Scientist: The target is a MoaF-related domain-containing protein from Gammaproteobacteria, and the site mixes aromatic side chains with glutamates, bordered by loops with exposed backbone. How does a nanobody cover the greasy parts while giving the polar groups partners?

The target sequence is: MKYLGKMVEYSYEVGEAYSIKFSQNHCTWLCTQGNMKGATGDELYSATEVASNVLFVSWLEGNGEVVSLVLNFDEMRIYCSYVEPAQGRHQWEGTISYWGPIK

The starting nanobody is: EVQLVESGGGLVQPGGSLRLSCAASGFLIKLAHMSWVRQAPGKGLEWVSYIGYSGDHKNYADSVKGRFTISRDNSKNTLYLQMNSLRAEDTASYYCARLLKHSGEFLVWGQGTLVTVSS

This is the structural model for those sequences.
Amino acid sequence: MKYLGKMVEYSYEVGEAYSIKFSQNHCTWLCTQGNMKGATGDELYSATEVASNVLFVSWLEGNGEVVSLVLNFDEMRIYCSYVEPAQGRHQWEGTISYWGPIK
Amino acid sequence: EVQLVESGGGLVQPGGSLRLSCAASGFLIKLAHMSWVRQAPGKGLEWVSYIGYSGDHKNYADSVKGRFTISRDNSKNTLYLQMNSLRAEDTASYYCARLLKHSGEFLVWGQGTLVTVSS
Repeated sequence: MKYLGKMVEYSYEVGEAYSIKFSQNHCTWLCTQGNMKGATGDELYSATEVASNVLFVSWLEGNGEVVSLVLNFDEMRIYCSYVEPAQGRHQWEGTISYWGPIK
Repeated sequence: EVQLVESGGGLVQPGGSLRLSCAASGFLIKLAHMSWVRQAPGKGLEWVSYIGYSGDHKNYADSVKGRFTISRDNSKNTLYLQMNSLRAEDTASYYCARLLKHSGEFLVWGQGTLVTVSS
């Protein structure tokens, strides 16, 4: 699966929406809707195609937060496992609204 | 005990300035996603500003952009909101809050501090 130079837009059922732009060594995430709108980061990430049109993406943030995503582009669904050091592990799901070239 | 305590509100004339403080205890502000929100009398909550744990990522609602500045002092574990060029529509109770990424849920918020902008 070719993800370099592409971006995904998605929203979680629990509230916030995000975009991620994939470059060679870093991805750039941006909160596009919700209480953290405008929040952004550049992260060293790993990505693996775990099935046809299914991408597993993960990264560690500077404050110790861990994000792991399953992006299912056949169903246009996202699944997130997120660890916040003080609050523990959370698991959320949502809907992908865009997958394609960086806009 | 995790706690946020806002202070610095008061009565100010239009065009004036105030600086709000939010003292945090029980967690480190330098590791947290923090926001200021406000509630005008009889209205719902309105997001005002956000600062990320790195401090380099700040954002503002369009209604306050260019007039308000969010900042923090990690050594004092304190968040600030500098409010300049205040208008009557800025009258509200102001709250600081710690946010959970992805859900946007408020993990902690304080009792608020009242800002009244009136001539």

Colleague: All the structures and binding effects here are computed, and none is measured in a laboratory. Numbering runs sequentially along each chain, without an antibody scheme. At the start, the binder's CDR3 loop puts Leu100, Lys101 and His102 among the target's aromatic strand residues, including Tyr82 and Trp92. Its CDR1 meets target Asn63 and Glu65, while CDR2 reaches Glu61 and the stretch around Ala39.

Scientist: The first step makes Y53D and N59I in CDR2. What happens?

Colleague: The modelled interface deteriorates. Binder Tyr53 hydrogen-bonds to target Glu61 and lies along Gly62 and Asn63, whereas Asp only grazes Asn63. Ile59 gives up Asn59's contact with target Gly38 and just brushes Lys37. An acid near Glu61 may be unwelcome, though either substitution could be responsible.

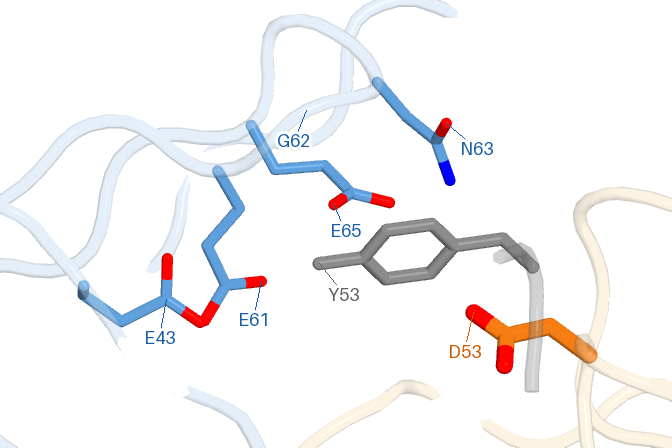
Y53D near target Glu61, Gly62 and Asn63, with the old side chain gray, the new one orange and target residues blue. The close-ups each come from a single predicted structure, whose polar contacts are dashed; the description keeps to bonds found in a majority of the models.

Scientist: What about L99F with F106Y in CDR3?

Colleague: The pair is predicted to be damaging. Both original binder residues rest against target Asn35, and Leu99 also meets Met36. The variant cannot be placed reliably, so there are no new contacts to explain the loss.

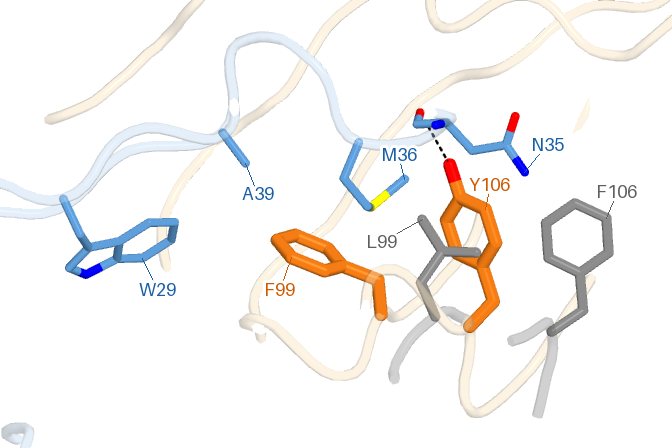
L99F and F106Y near target Asn35 and Met36.

Scientist: And Y53L alone?

Colleague: It is predicted to be tolerated, with no real gain, so Tyr stays. Leu keeps contact with target Asn63 but loses Glu61 and Gly62, while binder His102 picks up target Val67 and Cys80. The tyrosine's hydrogen bond appears dispensable in this design.

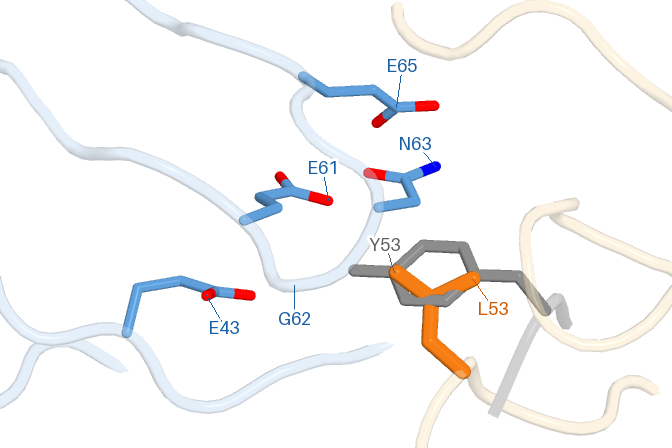
Y53L beside target Glu61, Gly62 and Asn63.

Scientist: How does L31N in CDR1 fare with S103R in CDR3?

Colleague: Together they make the modelled interface deteriorate. Binder Leu31 lies against target Asn63 and hydrogen-bonds to it through its backbone, and Ser103 touches target Trp92. Arginine might be too bulky there, but the variant's position is too uncertain to tell.

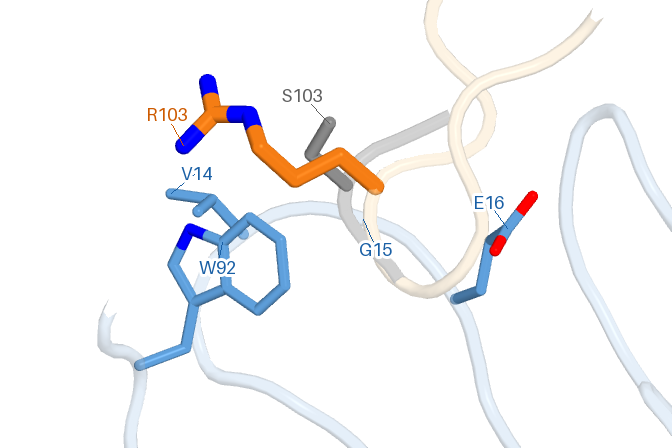
S103R near target Val14, Glu16 and Trp92.

Scientist: What does L100N do in CDR3?

Colleague: This substitution is predicted to be damaging, and it leaves no dependable arrangement of the complex. Binder Leu100 nestles against target Tyr82, Glu84 and Trp92. A polar amide probably covers those aromatic faces poorly and costs more to take out of water.

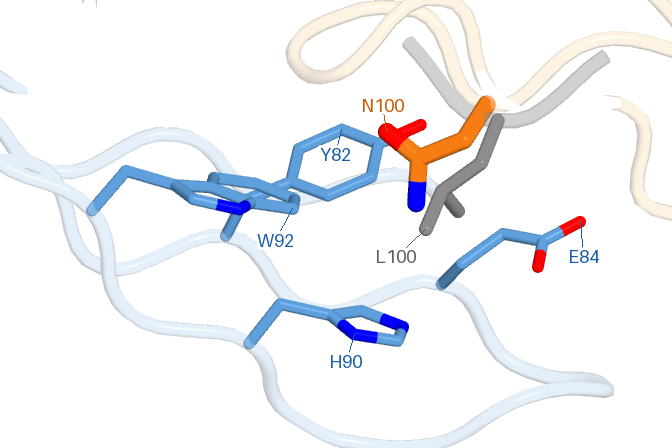
L100N among target Tyr82, Glu84, His90 and Trp92.

Scientist: Suppose the same loop takes R98Y and L99Y.

Colleague: The modelled interface improves, and this becomes the best design so far. Binder Tyr98 replaces a salt bridge to target Glu84 with a hydrogen bond, and lies against Glu84 and Ala86. Tyr99 keeps leucine's contacts with target Asn35 and Met36 and adds a hydrogen bond to Glu16. Tyrosine offers both a broad ring and a hydroxyl, which plausibly suits these mixed surfaces. Elsewhere, binder Trp47 gains contact with Asn35, and Tyr53 loses its bond to Glu61.

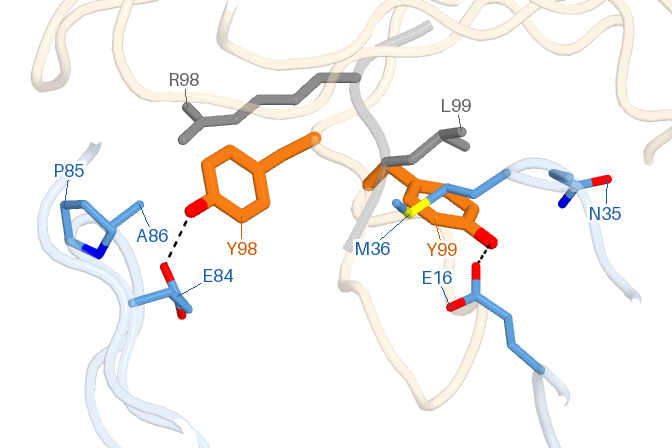
R98Y and L99Y with target Glu16, Asn35, Met36, Glu84 and Ala86.

Scientist: With those tyrosines in place, what about S54N and H57F in CDR2?

Colleague: They are predicted to be advantageous, and both carry forward. In the previous design, binder His57 hydrogen-bonds to the backbone of target Lys37 and Ala39. Phe gives that up but spreads across Met36 as well as Gly38 and Ala39. Position 54 has no lasting contact either way. Wider nonpolar coverage may help, though the two substitutions are not separated.

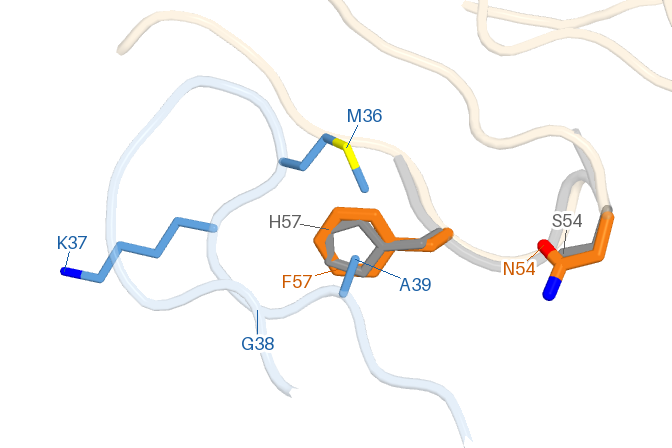
H57F and S54N, with target Met36, Lys37, Gly38 and Ala39.

Scientist: Next come F27L and A32S in CDR1.

Colleague: With these the modelled interface improves, giving a new best design so far. The contacts hardly explain it. Binder Leu27 just brushes target Ala86, where Phe had no steady partner, and position 32 makes no stable target contact before or after.

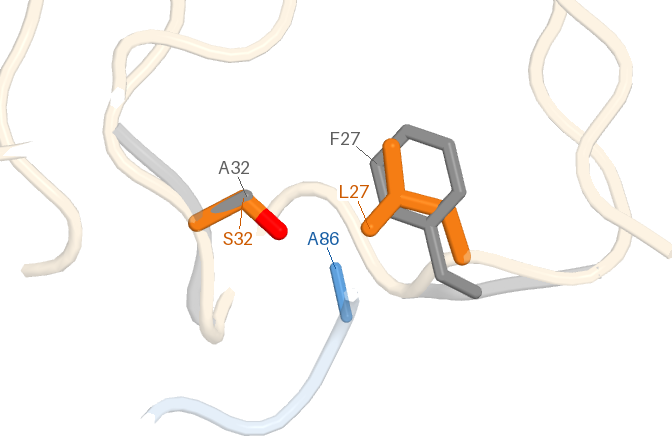
F27L and A32S, with target Ala86.

Scientist: What follows from L100Y and K101H in CDR3?

Colleague: The modelled interface deteriorates sharply, and the binder has no trustworthy placement. Its Leu100 had been touching target Glu84, His90 and Trp92, while Lys101 lay along Met36 and Tyr82 and formed salt bridges with Glu61 and Glu65. Histidine is shorter and mostly neutral, so it probably cannot replace those bridges. Tyr100 may also crowd its neighbours.

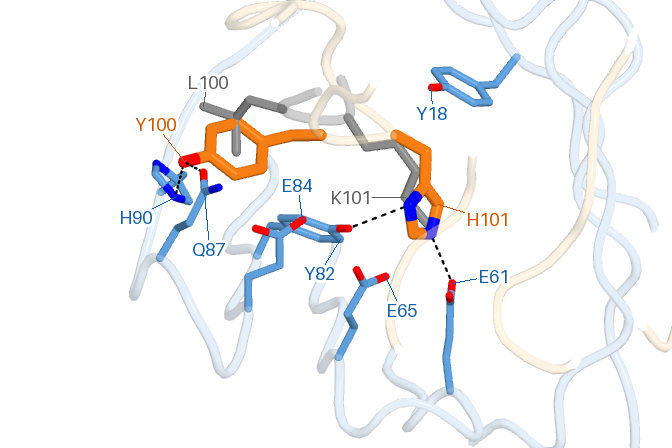
L100Y and K101H near target Glu61, Glu65, Tyr82, Glu84 and His90.

Scientist: And Y98D with Y99N?

Colleague: That combination is predicted to be severely damaging. Binder Asp98 loses target Glu84 and only skims Ala86 and Gln87. Asn99 hydrogen-bonds to target Asn35 but loses Glu16 and Met36. Small polar side chains seem to leave too much uncovered, and Asp brings a negative charge near Glu84.

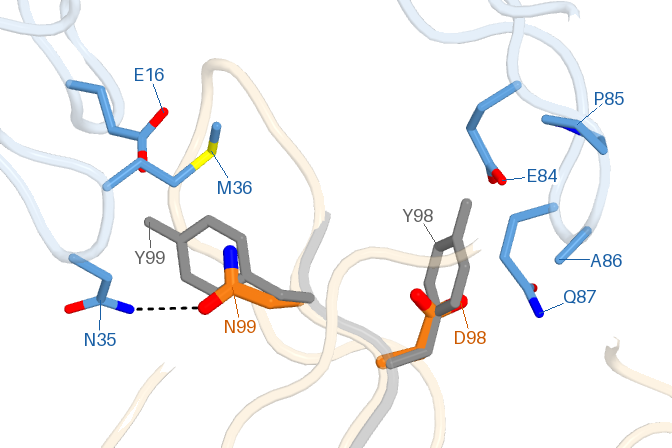
Y98D and Y99N near target Glu16, Asn35, Met36, Glu84 and Ala86.

Scientist: How does Y50H in CDR2 compare?

Colleague: The modelled interface deteriorates. Either binder side chain touches target Met36, so the contacts give no clear reason. The smaller, more polar ring may be a poorer partner for methionine.

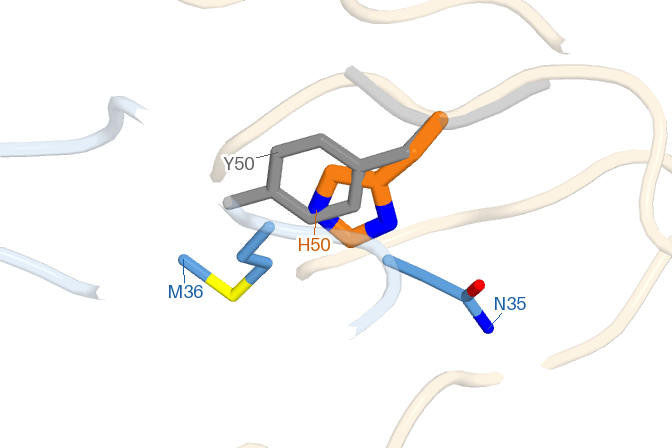
Y50H beside target Asn35 and Met36.

Scientist: What if the step is Y50I with Y53L?

Colleague: Heavy damage is predicted. Binder Ile50 still meets target Met36, but Leu53 keeps only Asn63, losing tyrosine's contact and backbone hydrogen bond with Gly62. Binder Leu31 also loses Asn63, and His33 its bond to Glu65. Since Y53L was tolerated earlier, Ile50 is a suspect, although the surrounding design has changed.

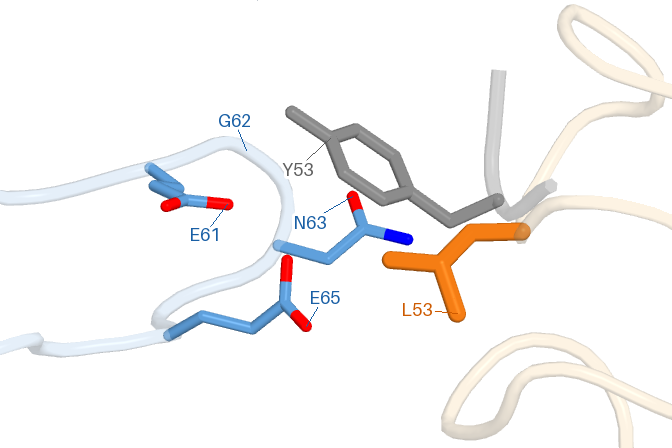
Y53L near target Glu61, Gly62, Asn63 and Glu65.

Scientist: Then L31I in CDR1 with Y53F in CDR2?

Colleague: The modelled interface is essentially unchanged, and neither is kept. Binder Ile31 preserves the interactions with target Asn63 and adds Pro85. Phe53 still lies over target Gly62 and Asn63 without the hydrogen bond, again suggesting that the hydroxyl is optional.

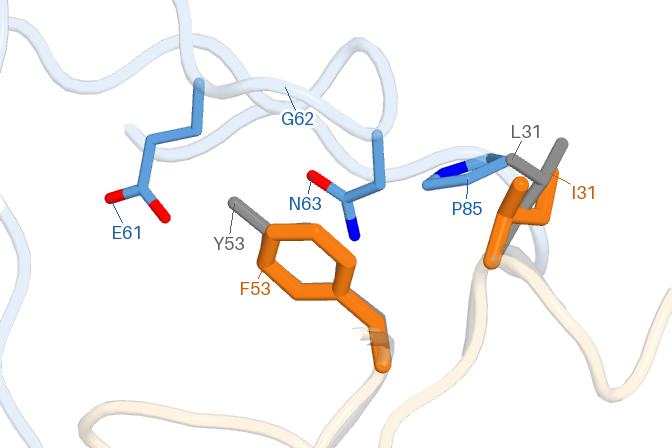
L31I and Y53F with target Gly62, Asn63 and Pro85.

Scientist: What does F57N do in CDR2?

Colleague: It is predicted to be advantageous and joins the best design so far. Binder Asn57 gives up target Met36 and Gly38, keeps Ala39 and hydrogen-bonds to the backbone of Thr40. Binder Tyr53 also regains contact with target Glu61, and Ser103 reaches Val14. A compact amide may fit this exposed strand well. Polarity alone cannot explain it, since the earlier histidine also bonded to backbone here.

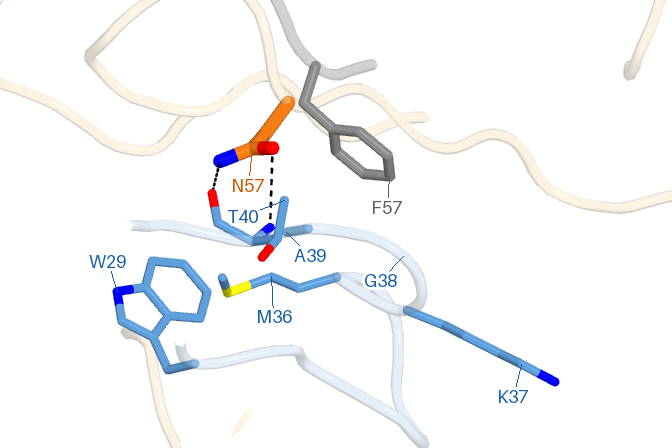
F57N beside target Met36, Gly38, Ala39 and Thr40.

Scientist: From there, how about Y53S in CDR2 and K101I in CDR3?

Colleague: The modelled interface deteriorates badly, with no credible pose to inspect. Ile cannot make binder Lys101's salt bridges to target Glu61 and Glu65, and Ser is too small to span Glu61 through Asn63 as Tyr53 does. Losing the charge is a plausible cause, but it is not isolated.

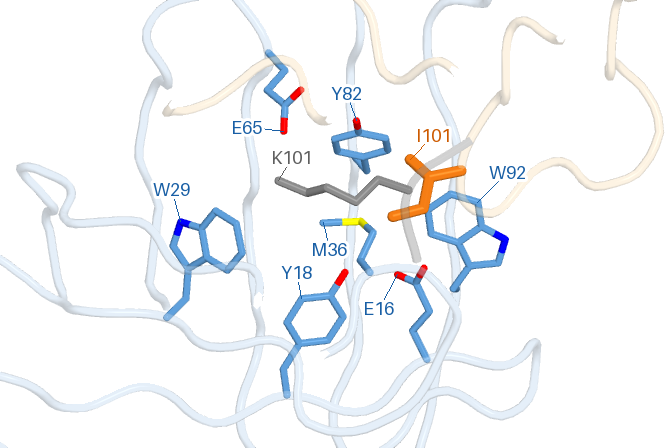
K101I, with the variant laid onto the earlier design's pose, near target Met36, Glu65 and Tyr82.

Scientist: And Y50F in CDR2 with Y98V in CDR3?

Colleague: These are predicted to be damaging. Binder Phe50 keeps target Met36, but Val98 loses Glu84 and scarcely reaches Ala86. Binder Tyr53 also loses target Glu61, and Leu100 loses Trp92. Valine looks too short to engage the glutamate, though the missing hydroxyl at position 50 may matter too.

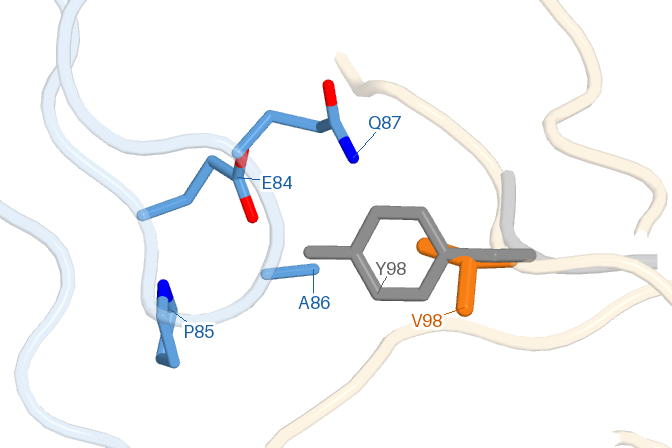
Y98V near target Glu84, Pro85 and Ala86.

Scientist: What comes of L31N in CDR1 with Y99L in CDR3?

Colleague: A large deterioration of the modelled interface. Binder Asn31 retains the interactions with target Asn63 and adds Pro85. Leu99 still meets target Asn35 and Met36 but loses Glu16 entirely. That points to the value of Tyr99's reach and hydroxyl, with the caution that L31N was also in an earlier unfavorable pair.

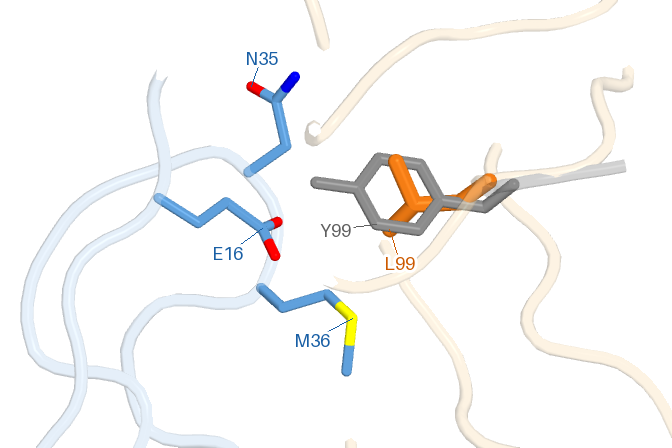
Y99L near target Glu16, Asn35 and Met36.

Scientist: What about the reversion Y98R on its own?

Colleague: It is predicted to be tolerated, without a gain, so Tyr remains. Arg restores the salt bridge to target Glu84 in place of the hydrogen bond and ring contacts, and binder Leu100 trades Glu84 for Tyr82. Either way of engaging the glutamate seems to serve, which hints that Tyr99 supplied more of the earlier paired gain.

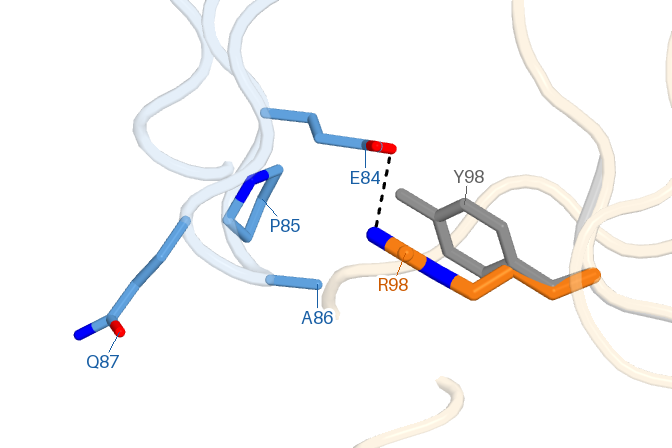
Y98R beside target Glu84 and Ala86.

Scientist: And L27S in CDR1 with H102R in CDR3?

Colleague: The modelled interface deteriorates. Binder Ser27 loses a faint contact with target Ala86. Arg102 keeps histidine's contacts with target Tyr12, Tyr18, Tyr82 and Trp92 and its backbone bonding to Glu16, adding Val67, Cys80 and a hydrogen bond to Tyr12. However, binder Tyr53 loses Glu61 and Tyr98 loses its bond to Glu84. The longer side chain may disturb the overall fit, so extra local contacts need not help.

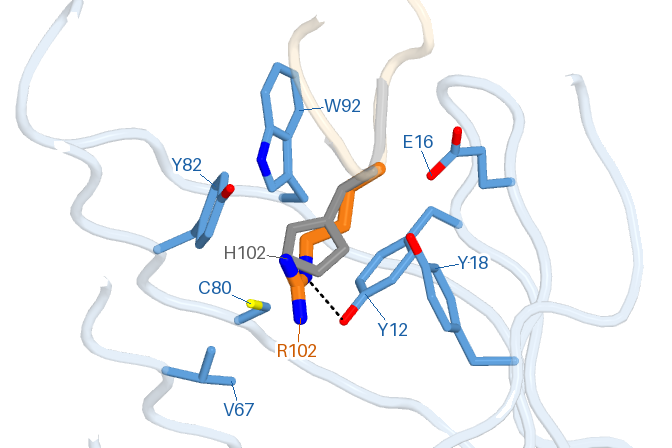
H102R among target Tyr12, Glu16, Tyr18, Val67, Cys80, Tyr82 and Trp92.

Scientist: Which design is best overall?

Colleague: The one from the F57N step, carrying F27L, A32S, S54N, H57N, R98Y and L99Y relative to the start. Its modelled interface is much improved and confidently placed.

Its sequence is: EVQLVESGGGLVQPGGSLRLSCAASGLLIKLSHMSWVRQAPGKGLEWVSYIGYNGDNKNYADSVKGRFTISRDNSKNTLYLQMNSLRAEDTASYYCAYYLKHSGEFLVWGQGTLVTVSS

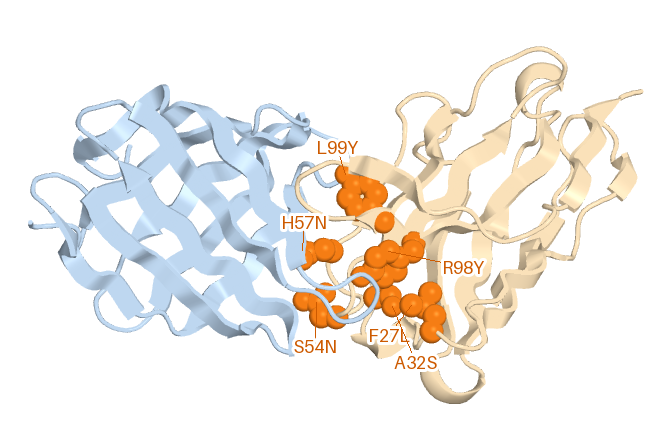
The whole final complex, with the target pale blue, the binder pale orange and side chains that differ from the start as orange spheres.

Scientist: So what does this target want from a binder?

Colleague: The predictions favor an interface centred on CDR3. Binder position 98 suits Tyr or Arg, long enough to engage target Glu84, and position 99 suits Tyr, linking Glu16 with Asn35 and Met36. They favor nonpolar Leu100 against target Trp92, positive Lys101 paired with Glu61 and Glu65, and His102 among the aromatic rings, although positions 101 and 102 change only in paired substitutions.

Around that core, they favor binder Tyr50 against target Met36, Asn57 at the Thr40 backbone, an aromatic or sizeable nonpolar residue at 53, and Leu or Ile at 31 beside Asn63. They argue against acids near the target's glutamates, short side chains at binder positions 98 and 99, His at 50, Asn at 100, and removing the charge at 101.